Engineer: How does an antibody grip a surface where charged side chains crowd around a few hydrophobic ones? That is the problem at this site on a response regulator from the Terrabacteria group.

The target is: MKSYKILVADDETSIRTMLEMILSADGHEVISVSDGRETLEYLKNNTPDAILLDVRMPDISGLEICSRVKRVSRLKNVPVILLTAMDDQQTQREAKLARADGIIYKPLSGKNLRTRVRSIIEGTAQGFEPEP

The starting antibody Fv is: VH: QVQLQESGGGLVQPRGSLKLSCAASGFTFSDYDMNWVRQAPGKGLEWVARIKTKTKSYATYYADSVRDRFTISRDDSQSMLYLQMNNLKTEDTGIYYCVRTGGSGAFDYWGQGTTLTVSS VL: DIQLTQSPSSLAVSAGEKVTMNCKSSQNITLDFLNLGWLAWYRQKPGQSPKLLIYWSDIRYSGVPDRFTGSGSGTDFTLTISSVQAEDLAVYYCKQDYKGYTFGGGTKLEIK

Predicted structure:
């Protein structure tokens, strides 16, 4: 299976640790950061294969970062997957407007997370739930 | 709706102490970095202090003009922000605003302010 | 320390006129690869607390009328009000958040 370099941004240490464990066990190289400013600092000089990005970080929201990153030629085609506890139509609509490639809802499931992340990166599955 | 309400301002003599409070409502207080900003009479705005969330170990930052004299703190269970001010100087006189850092990184909500006067 | 210099310090215009005010930073505060300026604009009406107008140099905060436009990059930033209204009587402050927080000295806008 192909290995990807994945940037993970979440302000909660337990979530970052879980994402590191799950994604590394699937063979990926994981870079983890703890806030929006650290996310942007990494992206200044680095192009990951994908970004998992917490929507609610205390300094800068993941929606704001995703929207701006998607306008940069070097980064616009990097899959951005948003992480959120809010499973509703408003959150999914905001994620699509920010041009995210998918959304994953907390609490996270190790098996579901690995499969969903890989399929979104590889373009083999939808990143969003179909509208009712 | 987001509300920030400061209290505790008043008249204090130089070298005195005072504690400001800010009651927050209408949002999940524990998710946001919080700040104090002040404005001397007829003057501009000056950032005073910031306290980060639990996920950043409540790290605190201060303007040079107040370092070692002021202490910012928060009580997430009560949704309260505080500013303990010691060894007050006349140049500390002004309106003190309780301020939230929003998801944009900017100061998206401001309280109405509470007035501190430091005078002999 | 990053210093912000606002100009002019004050100006007076008639309702309906276009207003441009400037904020100059002592250092480059733009995140070049995103074309993102770490600069916000605030309006403070007489007797009121400041309110956010523009963040990231050019993004209008929710509920702010579209007559307010932020622009600029590097060290030079501009707030434009396309058709000034009476309620725009205020002092306008820029703020950088690249390193710490620093406000400009303000631009006072009066309506003739």

Analyst: Burying a charge is costly unless it finds a partner, so both shape and polarity matter. All structures and binding outcomes here are computed predictions, and none comes from an assay. Numbering runs sequentially along each chain, without an antibody numbering scheme.

Engineer: Light-chain Leu34, in CDR-L1, rests against target Arg68, Val69 and Val72, and its backbone hydrogen-bonds to Arg68. Is binding enhanced by changing Leu34 to Gln?

Analyst: No, it is predicted to be greatly diminished. The variant cannot be placed reliably on the target, so its contacts are unknown. A polar amide probably suits the two valines poorly.

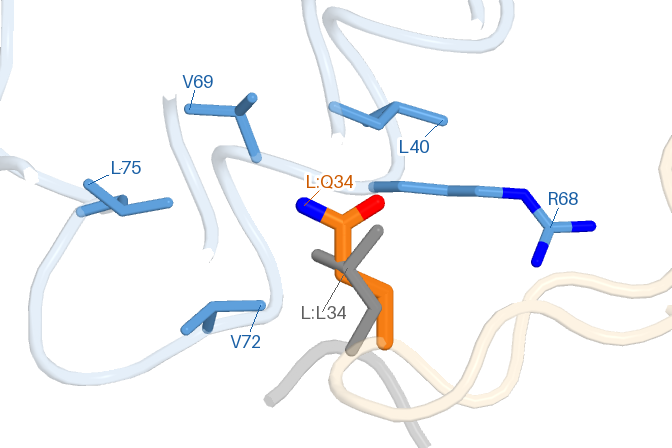
Light-chain Leu34 to Gln, with the old side chain gray, the new one orange, and target Leu40, Arg68, Val69, Val72 and Leu75 blue. Dashes in these pictures mark polar contacts in a single prediction; the text goes by what most predictions agree on, which may be fewer bonds.

Engineer: Heavy-chain Gly103, in CDR-H3, shares a backbone hydrogen bond with target Ser61, and light-chain Leu31 touches target Leu40. Is Gly103 to Tyr with Leu31 to Gln worth it?

Analyst: Probably not; binding is predicted to fall steeply. No dependable complex emerges. Tyrosine may crowd the close backbone approach, or glutamine may spoil a hydrophobic contact, and this step cannot separate them.

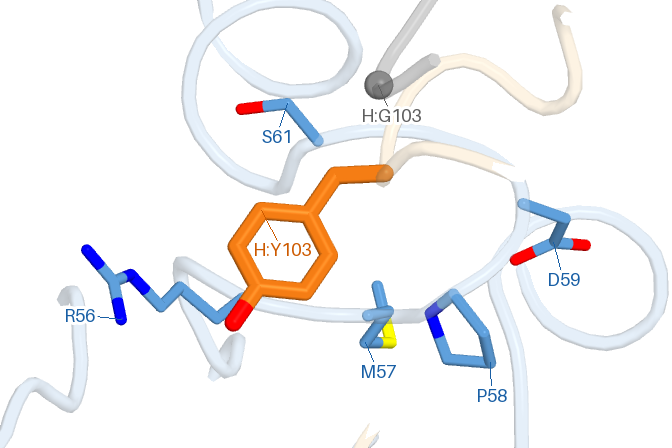
Heavy-chain Gly103 to Tyr, near target Arg56, Pro58, Asp59 and Ser61.

Engineer: Heavy-chain Gly102 grazes target Pro58 and Asp59, while light-chain Leu36 lies against target Arg68. Does Gly102 to Val with Leu36 to Tyr improve binding?

Analyst: No, it makes predicted binding much worse, and the bound arrangement is uncertain. Both changes add bulk, so either could be hard to accommodate.

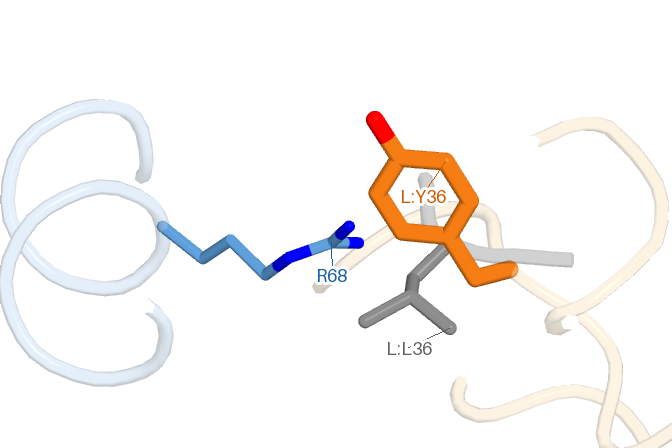
Light-chain Leu36 to Tyr, beside target Arg68.

Engineer: Heavy-chain Gly105 hydrogen-bonds to target Asp59, backbone to backbone. Is the interaction likely to be reinforced by Gly105 to His?

Analyst: No, it is expected to be severely undermined. There is no trustworthy structure to inspect, but an imidazole ring may be too large where the backbones meet.

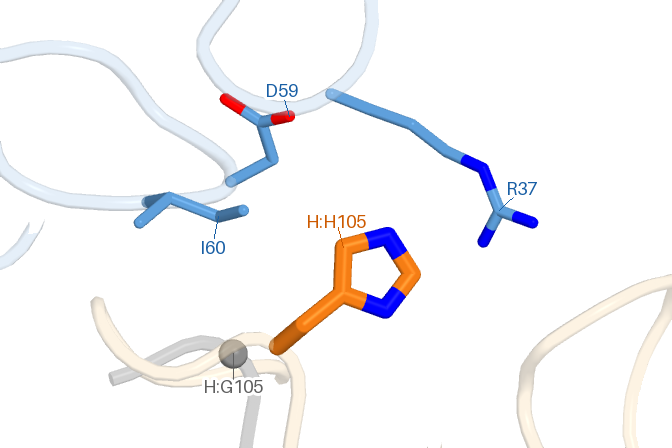
Heavy-chain Gly105 to His, near target Arg37, Asp59 and Ile60.

Engineer: The next step pairs heavy-chain Gly105 to Ser, at that same Asp59 contact, with light-chain Asn35 to Glu. The asparagine's backbone hydrogen-bonds to target Arg68. Should this variant bind worse than the baseline?

Analyst: No, it is predicted to bind better, and both changes enter the baseline. Both backbone bonds persist. Elsewhere, light-chain Asp97 gains a salt bridge to target Arg37, while light-chain Tyr98 loses its backbone bond to that arginine. Serine may be small enough to fit while steadying the loop, and glutamate may complement the positive charge of Arg68. Neither can be credited alone.

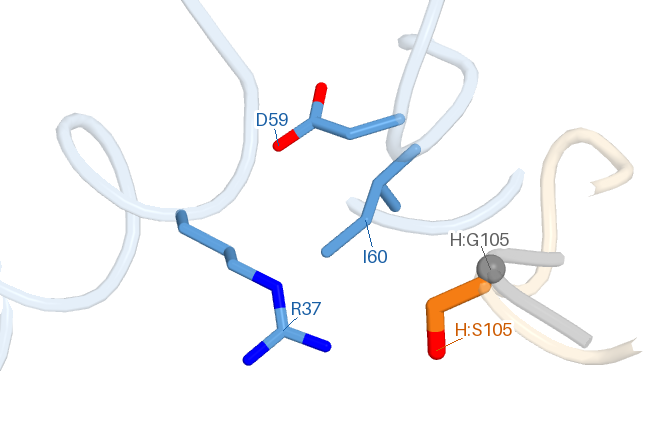
Heavy-chain Gly105 to Ser, near target Arg37, Asp59 and Ile60.

Engineer: Heavy-chain Thr101 brushes target Pro58 and Asp59, and heavy-chain Ser104 just reaches Asp59. Quick check on Thr101 to Ser with Ser104 to Leu: gain, loss, or wash?

Analyst: A large predicted loss, with no clear binding geometry. Such light contacts do not explain it. Leucine might crowd the acidic surface, or either change might reshape CDR-H3.

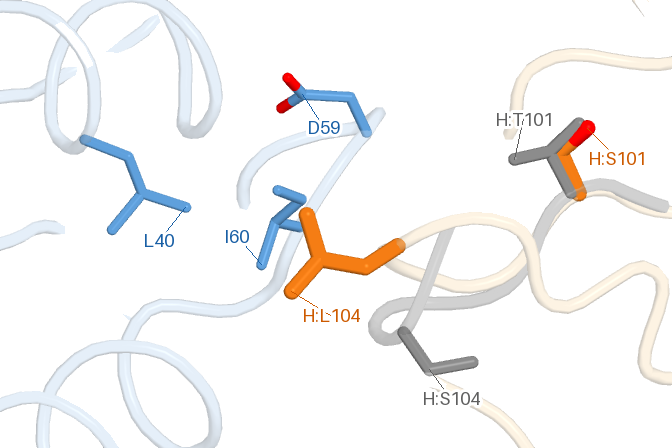
Heavy-chain Ser104 to Leu and Thr101 to Ser, laid onto the earlier design's pose near target Leu40, Asp59 and Ile60.

Engineer: Light-chain Glu35 holds target Arg68 through its backbone. Is binding enhanced by Glu35 to Asp?

Analyst: No, predicted binding is essentially unaltered, and the baseline keeps glutamate. Aspartate makes the same backbone bond and carries the same charge, so the difference in length seems unimportant.

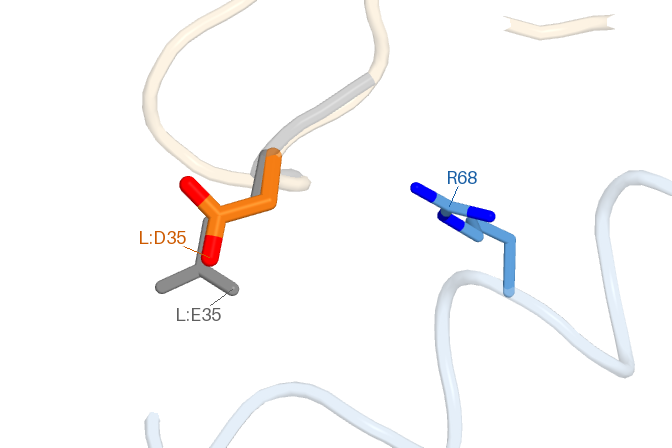
Light-chain Glu35 to Asp, beside target Arg68.

Engineer: I am thinking about light-chain Leu36 to Ser, where the leucine leans on target Arg68. Is it worth it?

Analyst: Probably not; binding is predicted to fall. Serine hydrogen-bonds to Arg68, but light-chain Glu35 loses its own bond there. Heavy-chain Ser105 gains a bond to target Arg37. Light-chain Phe33 and Trp56 replace light-chain Leu31 against target Leu40, and Trp56 leaves target Glu64. The new bonds apparently do not repay the lost leucine packing and this rearrangement.

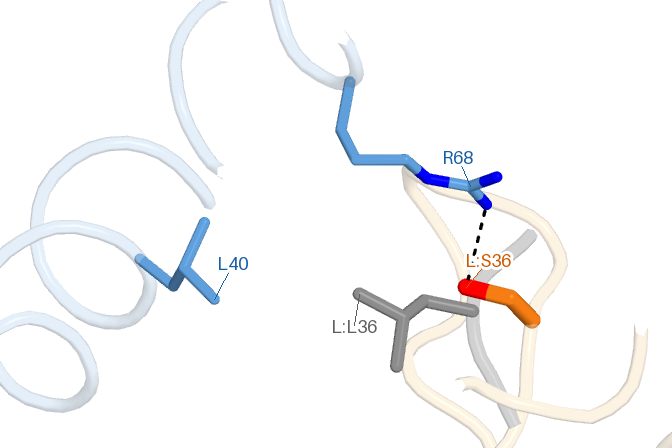
Light-chain Leu36 to Ser, with target Leu40 and Arg68.

Engineer: Light-chain Phe33 nestles against target Leu43, Lys44 and Leu75. Does Phe33 to Tyr improve binding?

Analyst: Yes, predicted binding improves, and tyrosine joins the baseline. The ring keeps those contacts and adds a hydrogen bond to the backbone of target Leu40. Heavy-chain Lys56 also gains packing against target Ser34. The likely benefit is a hydroxyl that finds a partner at no cost to the ring's fit.

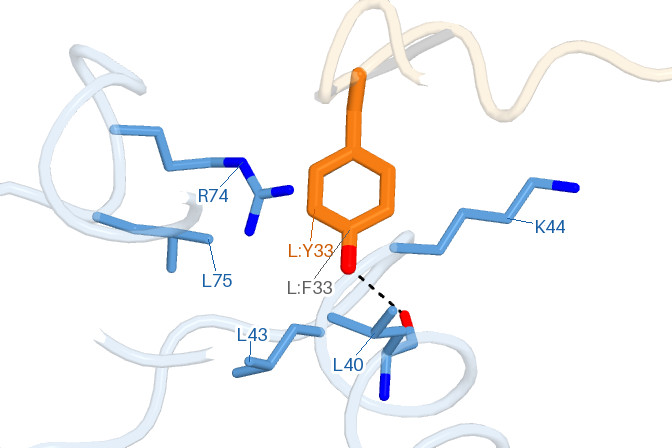
Light-chain Phe33 to Tyr, among target Leu40, Leu43, Lys44, Arg74 and Leu75.

Engineer: Light-chain Asp97, in CDR-L3, meets target Arg37 with a backbone hydrogen bond and a salt bridge. Is the interaction likely to be reinforced by Asp97 to His?

Analyst: No, it is predicted to be badly undermined. The backbone bond survives, but the salt bridge goes. Heavy-chain packing on target Glu12 and Ser34 is also lost, as is the bond from light-chain Leu34 to target Arg68, though heavy-chain Ser105 gains one to the backbone of target Asp59. Losing the negative charge opposite Arg37 is the probable cause.

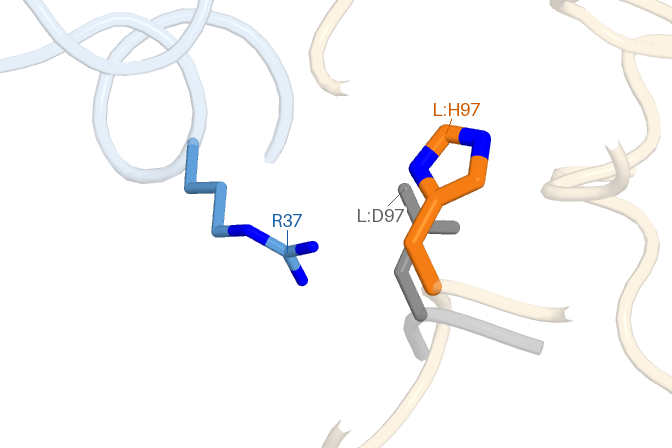
Light-chain Asp97 to His, beside target Arg37.

Engineer: Heavy-chain Thr55, in CDR-H2, hydrogen-bonds to target Asp11 and touches both it and Glu12. Light-chain Tyr33 has its ring contacts and its bond to target Leu40. Should Thr55 to Ser with Tyr33 to Phe bind worse than the baseline?

Analyst: Yes, it is predicted to bind worse. Serine keeps Asp11 but loses Glu12, phenylalanine keeps the ring contacts but loses the Leu40 bond, and heavy-chain Lys56 stops packing against target Ser34. Undoing the earlier tyrosine gain could account for the decline, so serine's share is unclear.

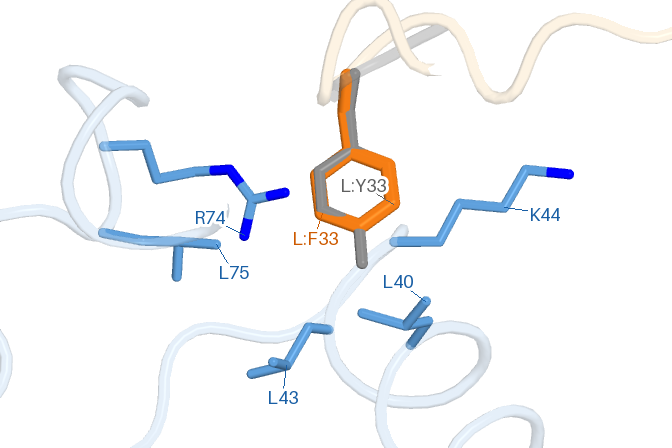
Light-chain Tyr33 to Phe, among target Leu40, Leu43, Lys44, Arg74 and Leu75.

Engineer: Heavy-chain Thr53 sits against target Pro58. Is Thr53 to Val a gain, a loss, or a wash?

Analyst: A predicted wash, so threonine stays. Valine also contacts Pro58, although heavy-chain Lys56 loses its packing with target Ser34. Threonine and valine share a branched shape, which probably matters more here than the hydroxyl.

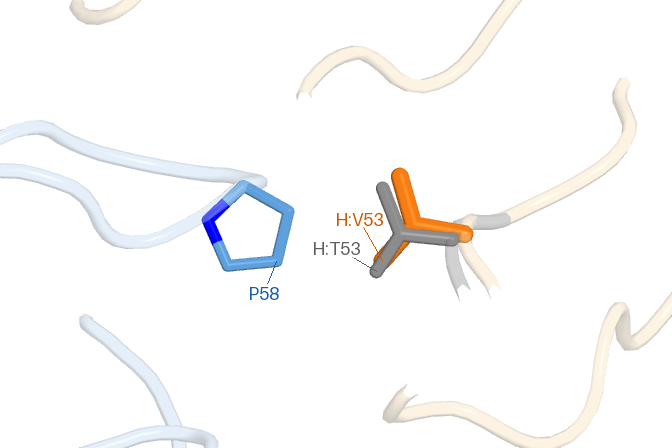
Heavy-chain Thr53 to Val, beside target Pro58.

Engineer: Heavy-chain Asp31, in CDR-H1, forms a salt bridge with target Arg56, and light-chain Tyr33 engages target Leu40, Leu43, Lys44 and Leu75. Is binding enhanced by Asp31 to Glu with Tyr33 to Val?

Analyst: No, computed binding is sharply diminished. Glutamate keeps the salt bridge, but valine only skims target Lys44, Val72 and Arg74. Light-chain Leu34 loses hold of target Arg68, and heavy-chain Thr55 of target Glu12, while heavy-chain Ser105 picks up target Arg37 and Ile60. The missing ring is the likelier cause, though neither change is tested alone.

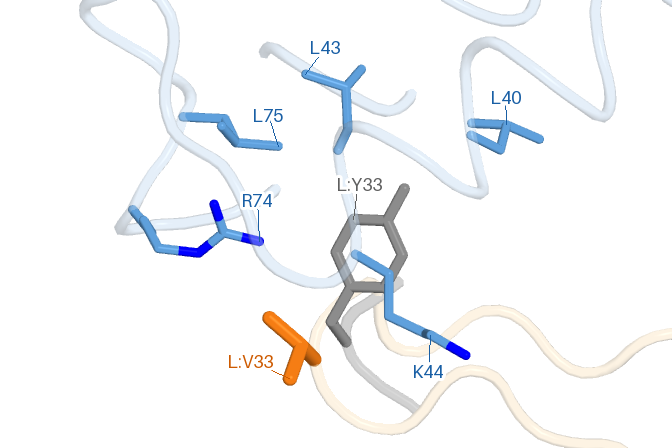
Light-chain Tyr33 to Val, among target Leu40, Leu43, Lys44, Arg74 and Leu75.

Engineer: Heavy-chain Ser105 pairs with the backbone of target Asp59, and light-chain Tyr33 covers that leucine-rich patch. Is Ser105 to Glu with Tyr33 to Arg worth it?

Analyst: Probably not; binding is predicted to fall a long way, and no reliable placement emerges. Glutamate would bring bulk and negative charge beside Asp59, while arginine would put positive charge near target Lys44 and Arg74. Either mismatch could be responsible.

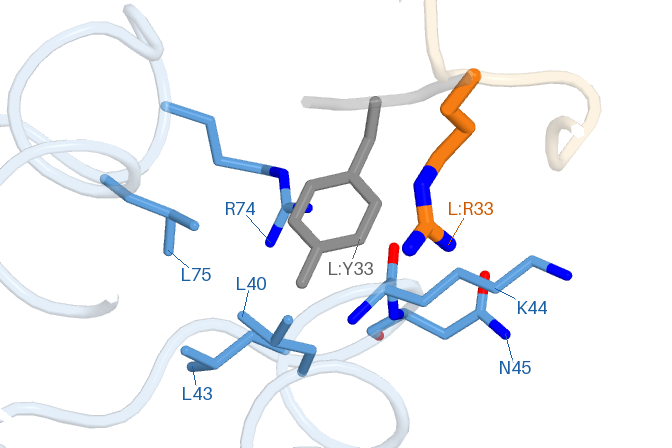
Light-chain Tyr33 to Arg, laid onto the earlier design's pose near target Leu40, Leu43, Lys44, Arg74 and Leu75.

Engineer: Which design comes out best overall?

Analyst: The one carrying heavy-chain Gly105 to Ser, light-chain Asn35 to Glu and light-chain Phe33 to Tyr. It is predicted to bind far better than the start, and its interface is modelled with confidence.

Its sequence is: VH: QVQLQESGGGLVQPRGSLKLSCAASGFTFSDYDMNWVRQAPGKGLEWVARIKTKTKSYATYYADSVRDRFTISRDDSQSMLYLQMNNLKTEDTGIYYCVRTGGSSAFDYWGQGTTLTVSS VL: DIQLTQSPSSLAVSAGEKVTMNCKSSQNITLDYLELGWLAWYRQKPGQSPKLLIYWSDIRYSGVPDRFTGSGSGTDFTLTISSVQAEDLAVYYCKQDYKGYTFGGGTKLEIK

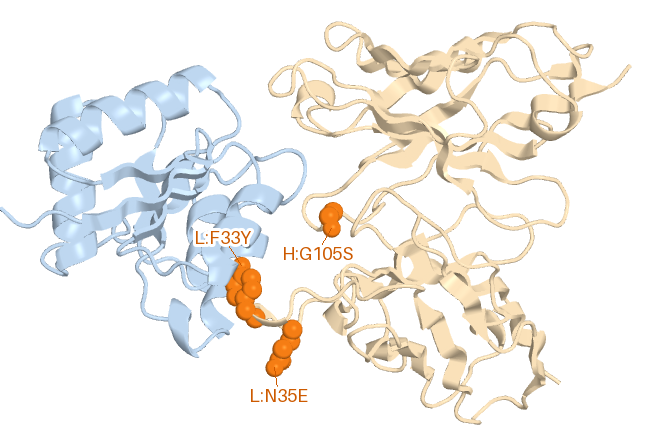
The whole final complex, with the target pale blue, the binder pale orange, and side chains that differ from the start as orange spheres.

Engineer: What does this target want from a binder?

Analyst: On the light chain, the predictions favor an aromatic ring at 33, preferably tyrosine, leucines at 34 and 36 around target Arg68, and aspartate at 97 facing target Arg37. Either acid serves at 35. Light-chain Trp38 and Trp56 cover target Ile60, Tyr55 bonds to target Glu64, and Asp58 pairs with target Arg68, though no step tests these.

On the heavy chain, they favor small residues in CDR-H3, where Gly103 and Ser105 meet the backbone of target Ser61 and Asp59. Threonine or valine suits 53, while Asp31, Thr55 and Lys56 supply polar partners for target Arg56, Asp11 and Asp35, respectively. The predictions disfavor polar replacements for the CDR-L1 leucines, loss of the acid facing Arg37, and added bulk in CDR-H3, although much of the evidence on bulk comes from paired changes.